The starting design was a 64-residue minibinder that laid a helix, a loop and an edge strand against a hemagglutinin/amebocyte aggregation factor-like protein from the anchovy Engraulis encrasicolus.

Target sequence: MPRPSDTDGSSAKRTKRHVNSFNGYFYAVCPSGQTISRISSYHSNAYEDRRFSFSCKSTFSSTPTCTGSGYVNSFNGVLSYTCPSNYVMSGVASYHNNYYQDRRFYIRCCRAPGHYHHSCRWTPWVNYYEEYFNWYVPNYNYLAGVYSIHHNSPQDRRFRFLYCAKY

Starting binder sequence: MEKEIEEVVEKFENSPKIKLVFPLKDKDGISRYYLRKSDDPEDNFIAIYKVSKEEFEKLAEKLK

This is the structural model for those sequences.
């Protein structure tokens, strides 16, 4: 059975802020010049949906240029998105559909002069179906993409992330 | 629509307000949003939620 693990032993902190309610639309955006440094998520069998949480880190010293992907996946479809070259993921929007019991995702990516990627790598799967995950972008690396598959039996998704080093 | 939300974020990301509500018009009518900033460095993202008209009105009154 998956275990909720947000803020174990930190009940005094009201900082475990999942962006969304179950079934709810959300858009999580890093402040200007910051990019995503952590993604966590847990699943509910009752809602057949996930809640997400994010952290951000300072990334750009100058005003970034940003772009949005549009909604990338169809319901039940593969989510596969890589930011344009030298862009870093800086926001995620998503909405849920109760008929498909799945989510579509919109990815915001940003770049600024002086930030150039190399040695991009995909994680292994960060979760099994119905499993909580809490994934940090490795130190000195930047999140540049996401891959996710849906399975009807658990009505859930597994995730992999693309991360890149910086010159 | 996300682009219009992003414009609101840019306008208010440095604001001392940590919560606000705003409507956006689109071709399908009015959508209503709630923007929240956390002052916790561990959860330092800006969150935007879509809310019902009833939730919007309650939040607008509370946040005055």
């Amino acid at each position: 059975m998956p275990r909720p693990s947000d803020t174990d032993g930190s009940s005094a902190k009201r900082t475990k802020r999942h962006v969304n309610s179950f079934n709810g639309y959300f858009y999580a955006v890093c402040p200007s010049g910051q990019t995503i440094s952590r993604i966590s998520s847990y699943h509910s069998n009752a809602y057949e949906d996930r809640r997400f949480s994010f952290s951000c880190k300072s990334t750009f010293s100058s005003t970034p240029t940003c772009t949005g992907s549009g909604y990338v996946n169809s319901f039940n479809g593969v989510l596969s998105y890589t930011c344009p070259s030298n862009y870093v993921m800086s926001g995620v929007a998503s909405y849920h559909n109760n008929y498909y019991q799945d989510r579509r995702f919109y990815i915001r990516c940003c770049r600024a002069p002086g930030h150039y990627h190399h040695s991009c790598r995909w994680t292994p799967w960060v979760n099994y179906y119905e499993e909580y995950f809490n994934w940090y972008v490795p130190n000195y690396n930047y999140l540049a993409g996401v891959y996710s598959i849906h399975h009807n039996s658990p009505q859930d998704r597994r995730f992999r992330f693309l991360y890149c080093a910086k010159y | 629509m996300e682009k219009e939300i992003e414009e609101v974020v840019e306008k208010f990301e440095n604001s001392p307000k940590i919560k606000l509500v705003f409507p956006l018009k689109d071709k399908d009518g009015i959508s209503r949003y709630y923007l929240r900033k956390s002052d916790d460095p561990e959860d330092n993202f800006i969150a935007i939620y879509k809310v019902s008209k009833e939730e919007f009105e309650k939040l607008a009154e509370k946040l005055k």

The binder's third strand paired with a target strand, I46 and I48 making backbone hydrogen bonds to target V29 and Y27. In the first helix, E2 and E6 met target Y25, Y27, Y71, Y106 and R108, while E13 reached target S32. The binder loop from E42 to F45 lay against target R17, V19 and the strand around F54. All structures and binding effects described here came from calculation, not experiment. Each variant was compared with the parent sequence, meaning the best design up to that point.

The first variant, I5S+I48Y, was predicted to impair binding severely. Both binder isoleucines had rested against target Y27, and without them the binder could not be placed reliably. Serine offers little nonpolar surface and tyrosine may have crowded the strand pairing, but either substitution could have been responsible.

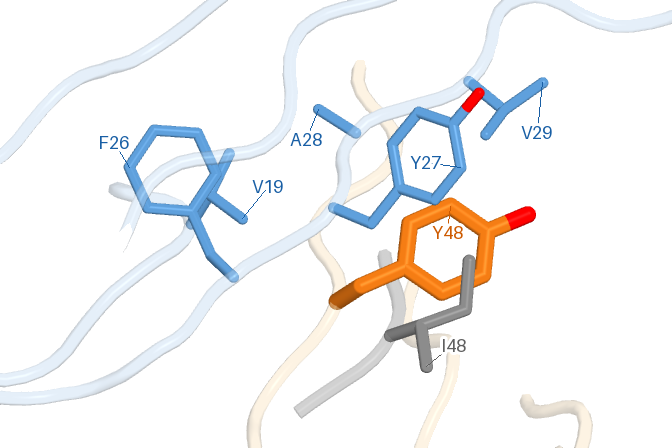
I48Y, laid onto the parent's pose near target F26, Y27 and V29, with the old side chain gray, the new one orange and target residues blue. Here and below, any dashes link polar atoms that lie close in one sampled model; the text goes by what most predictions agree on, which may be fewer bonds.

With K3R+E10K, predicted affinity stayed about level. Binder position 3 only grazed target Y106 as either lysine or arginine. E10 had brushed target R108, and K10 found no lasting partner. Both positions seemed peripheral enough to tolerate these changes, even a charge reversal.

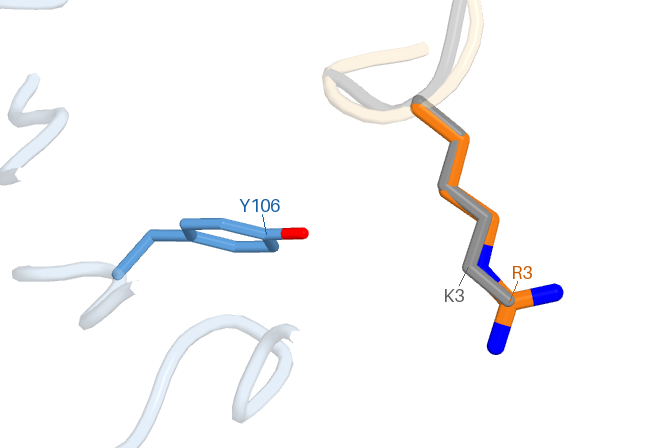
K3R beside target Y106.

F45Y+I48L was inferior by the score. Binder Y45 kept the packing on target V19 and F54, and added contact with A28 and a hydrogen bond to the V19 backbone. L48 preserved the strand pairing and touched target Y25 as well as Y27. These added contacts did not explain the decline.

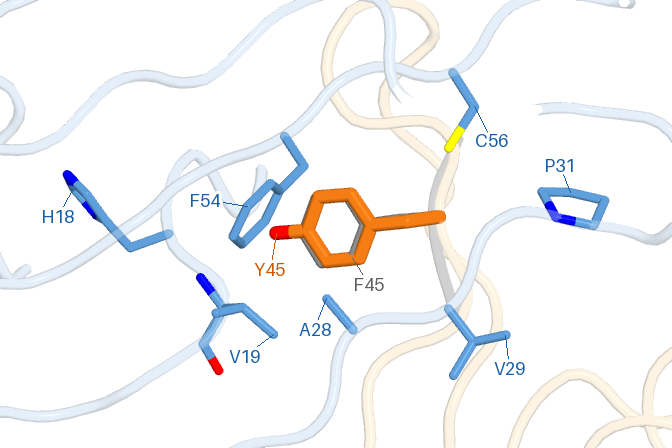
F45Y among target V19, A28 and F54.

Predicted affinity fell with E2Q+A47L, and the model settled on no dependable arrangement. Binder E2 had hydrogen-bonded to target Y25 and Y71, while A47 had lain just within reach of V19 and Y27. Losing the charge or crowding the strand could each have done the harm.

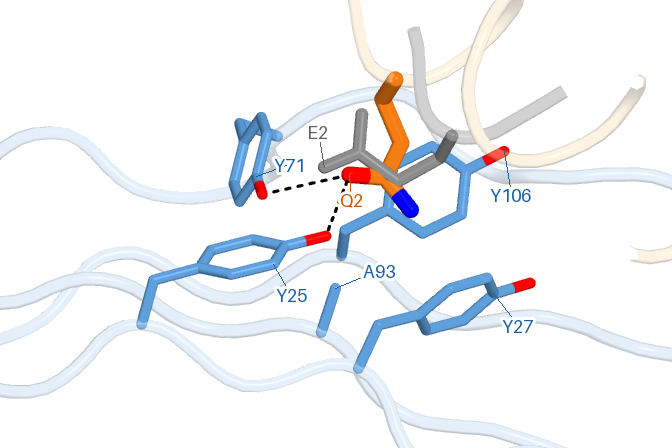
E2Q near target Y25, Y27, Y71 and Y106.

I48L alone was predicted to diminish binding sharply. The binder's position became uncertain, so no new contacts could be read. Isoleucine branches close to the backbone and favors strands more than leucine does, which may have mattered for a residue both pairing with and leaning on target Y27. Why leucine cost less alongside F45Y was unclear.

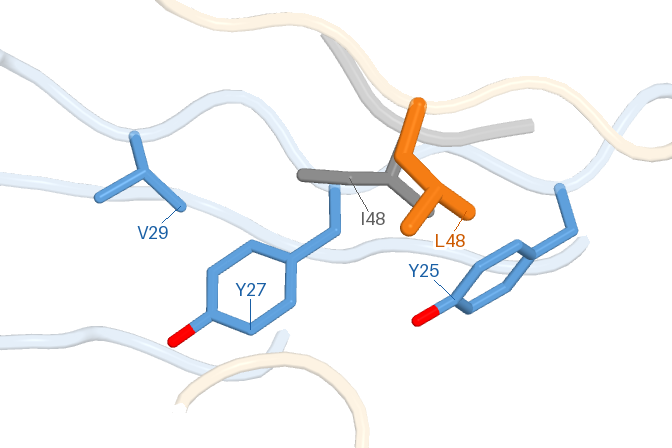
I48L beside target Y25, Y27 and V29.

For E2Q+E6D, predicted affinity decreased. Binder Q2 lost the hydrogen bonds to target Y25 and Y71 and packed only on Y106. The shorter D6 kept its hydrogen bond to target Y27 and its salt bridge with R108, but no longer bonded to Y106. The helix's hold on the tyrosine cluster apparently loosened, though neither substitution could be singled out.

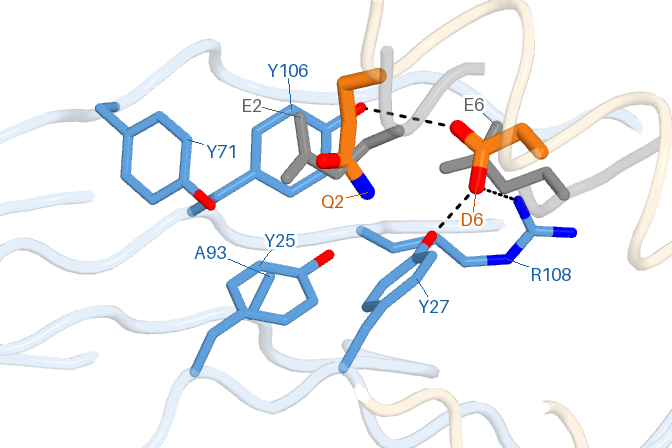
E2Q+E6D facing target Y25, Y27, Y71, Y106 and R108.

R36E+D43E was predicted to improve binding greatly. Binder R36 had sat at the fringe of target R17 and H18, whereas E36 formed a salt bridge with target R3. E43 kept the aspartate's salt bridge with target R38 and its contacts with R17, and added packing on K16. The backbones of binder E43 and F45 also gained hydrogen bonds to R17. An extra acid and a longer reach plausibly suited this basic patch, although the credit could not be divided. The variant became the parent sequence.

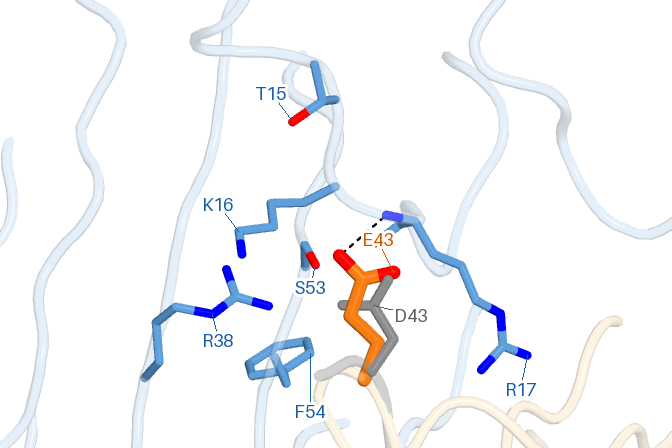
D43E near target K16, R17 and R38.

On this background, E2Q alone made predicted affinity fall steeply. Binder Q2 retained the hydrogen bond to target Y25 and the packing on Y106, but let go of Y71 and Y27. Nearby E6 lost its hydrogen bond to target Y27, and new bonds to target R17 elsewhere did not compensate. Glutamine is nearly the same size as glutamate, so the charged carboxylate, a stronger acceptor for tyrosine hydroxyls, was probably what counted.

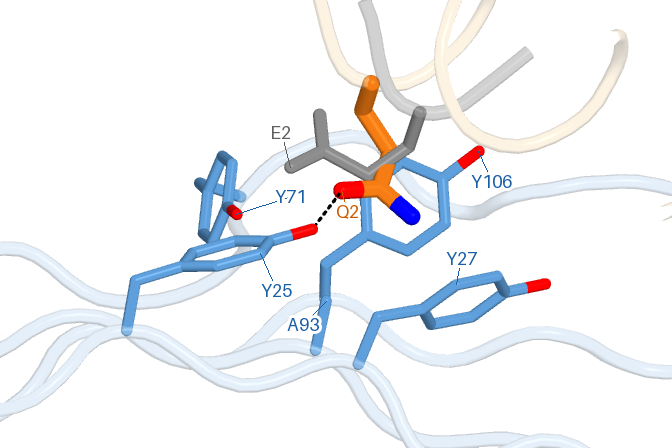
E2Q among target Y25, Y27, Y71 and Y106.

I46F+A47V was predicted to impair binding. Binder F46 kept the backbone pairing with target V29 and added packing on P31, while V47 settled against V19. However, binder E43 and F45 lost their backbone hydrogen bonds to target R17. The added bulk in the strand may have shifted the loop just before it.

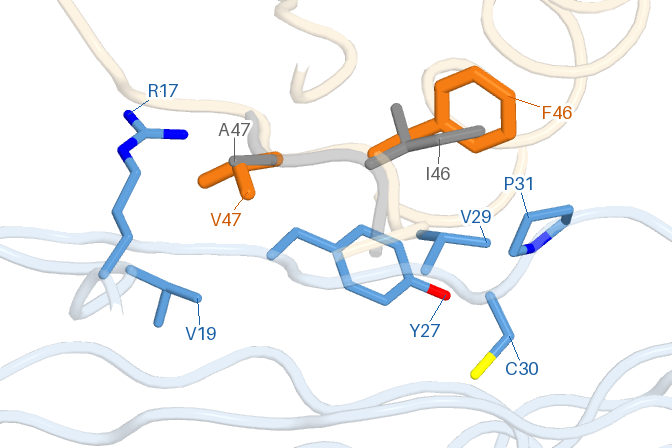
I46F+A47V near target R17, V19, V29 and P31.

Y49F was far inferior by the score. Binder Y49 had hydrogen-bonded to the backbone of target V19 and packed on target R3, P4 and V19. Phenylalanine, lacking the hydroxyl, made only glancing contacts, and the binder loop's hold on target K16 and R17 thinned too. This suggested that the position needed a hydrogen-bond donor to anchor it.

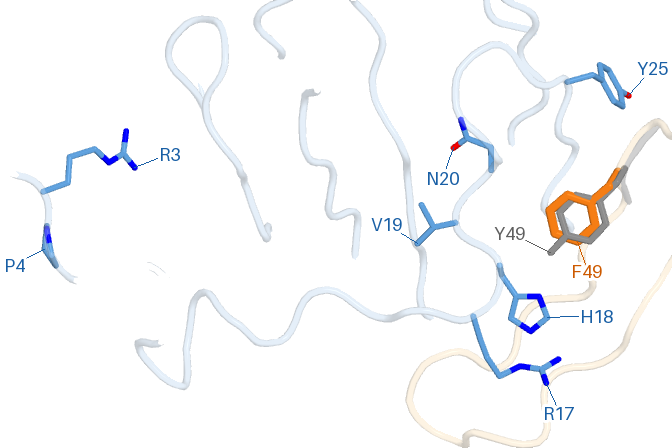
Y49F near target R3, P4, V19 and N20.

Predicted affinity decreased sharply with E42W+K62L, which left no trustworthy model of the complex. Binder E42 had bonded to target S55 through its backbone, and K62, on the second helix, had made no regular contact. A bulky tryptophan in the interface loop was the likelier culprit, but an effect of L62 on the binder's fold could not be excluded.

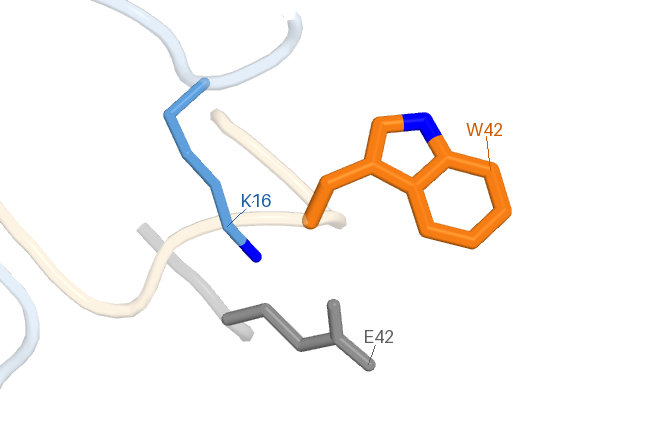
E42W, laid onto the parent's pose, near target K16.

F45Y by itself left predicted binding essentially unchanged. Binder Y45 packed on target R17, V19, A28 and F54 just as phenylalanine had, and still hydrogen-bonded to R17. The site seemed to accept either ring, which pointed to I48L as the likelier liability in the earlier pairing. The parent sequence kept F45.

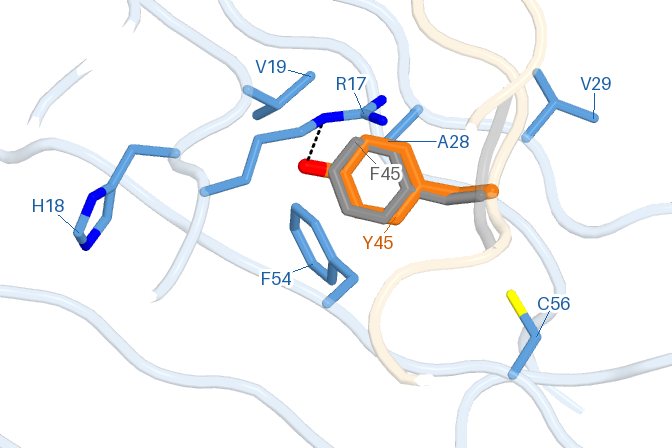
F45Y among target R17, V19, A28 and F54.

E36Q+I46Y was predicted to diminish binding. Binder Q36 gave up the salt bridge with target R3, while Y46 kept the pairing with V29 and spread onto C30 and P31. The binder loop formed new salt bridges with target K16 and R17, yet E43 and F45 lost their backbone bonds to R17, as they had with I46F+A47V. The missing charge, the larger ring or both may have been responsible.

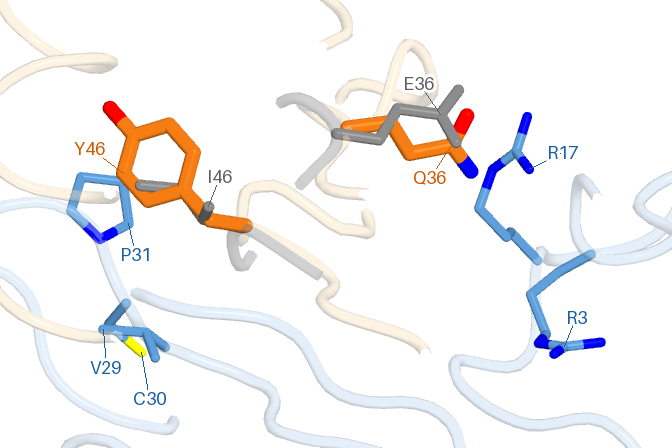
E36Q+I46Y near target R3, R17, C30 and P31.

Predicted affinity rose with Y49R. Binder R49 kept the hydrogen bond to the backbone of target V19 and added one to that of H18, while binder S38 and A47 came to pack on target R17 and V19. Arginine's long side chain carries several donors, which probably suited these backbone carbonyls well enough to outweigh the like charge of nearby target R51. Together with Y49F, this implied that hydrogen bonding mattered more here than an aromatic ring. Y49R was carried into the parent sequence.

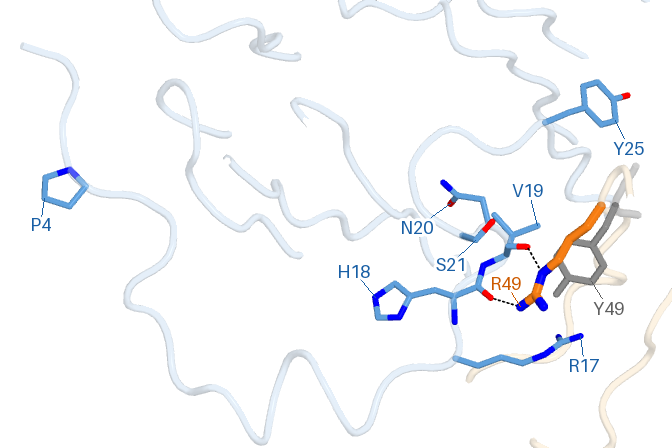
Y49R beside target H18, V19 and N20.

E13D+I46K was predicted to impair binding heavily. Binder E13 had packed on target P31 and S32 and bonded to the S32 backbone, but the shorter D13 made no stable contact. K46 kept the pairing with target V29 and bonded to the C30 backbone, while several binder contacts with target R17 disappeared. Lost reach, or a charge placed by a largely nonpolar patch, could account for the drop.

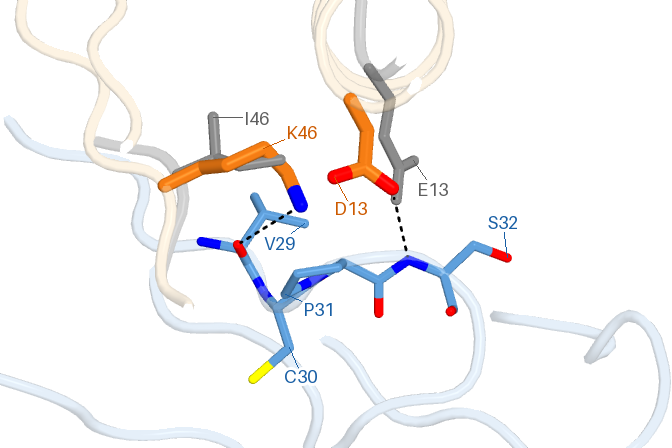
E13D+I46K near target V29, C30, P31 and S32.

E13M was about equal to the parent sequence by the score. Binder M13 exchanged the hydrogen bond to target S32 for packing on V29 and S32, so that bond appeared replaceable. Along the helix, E2 lost its bonds to target Y25 and Y71, while binder M1 and V9 gained packing on Y27, perhaps in compensation. E13 was retained.

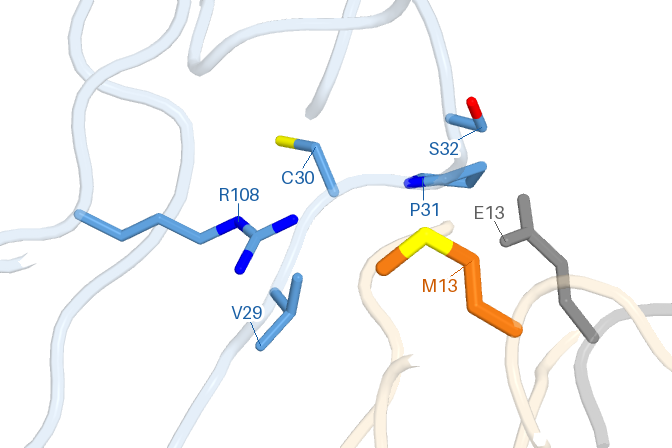
E13M near target V29, P31 and S32.

E42Q neither raised nor lowered predicted affinity appreciably. Binder Q42 made the same hydrogen bonds to target R38 and S55 as glutamate had. They came from the binder's backbone, which would explain why the side chain's charge was dispensable. The substitution was not kept.

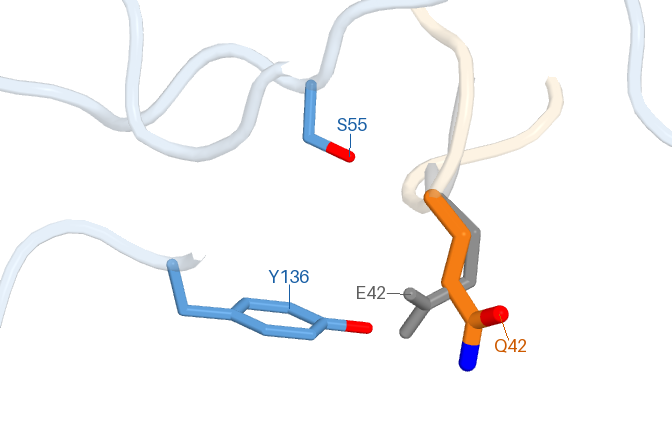
E42Q near target S55 and Y136.

The best design overall was R36E+D43E+Y49R, with a confidently modelled interface and a predicted affinity far above that of the starting design.

Final binder sequence: MEKEIEEVVEKFENSPKIKLVFPLKDKDGISRYYLEKSDDPEENFIAIRKVSKEEFEKLAEKLK

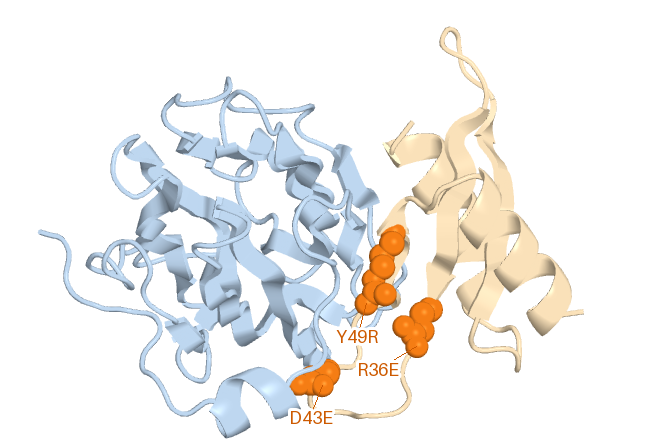
The whole final complex, with the target pale blue, the binder pale orange and the side chains that differ from the start as orange spheres.

For this target, the predictions favored a binder strand paired with target Y27 and V29, carrying isoleucine at position 48 and, less certainly, I46 and a small A47. They favored a side-chain donor at binder position 49 for the target backbone at H18 and V19, with arginine ahead of tyrosine. In the helix, they favored glutamate at position 2 against the target's tyrosine cluster, and the best design also kept I5 on target Y27 and E6 on R108. Glutamates at binder positions 36 and 43 were favored as a pair beside the basic patch around target K16 and R17. Position 45 accepted phenylalanine or tyrosine against target V19 and F54, position 13 glutamate or methionine, and position 42 glutamate or glutamine.

The clearest changes to avoid, by these predictions, were glutamine at binder position 2, leucine at 48 and phenylalanine at 49. Rings or lysine at 46, larger residues at 47, serine at 5, aspartate at 6 or 13 and tryptophan at 42 also appeared in poorer variants, but only alongside other substitutions, so the case against them was weaker.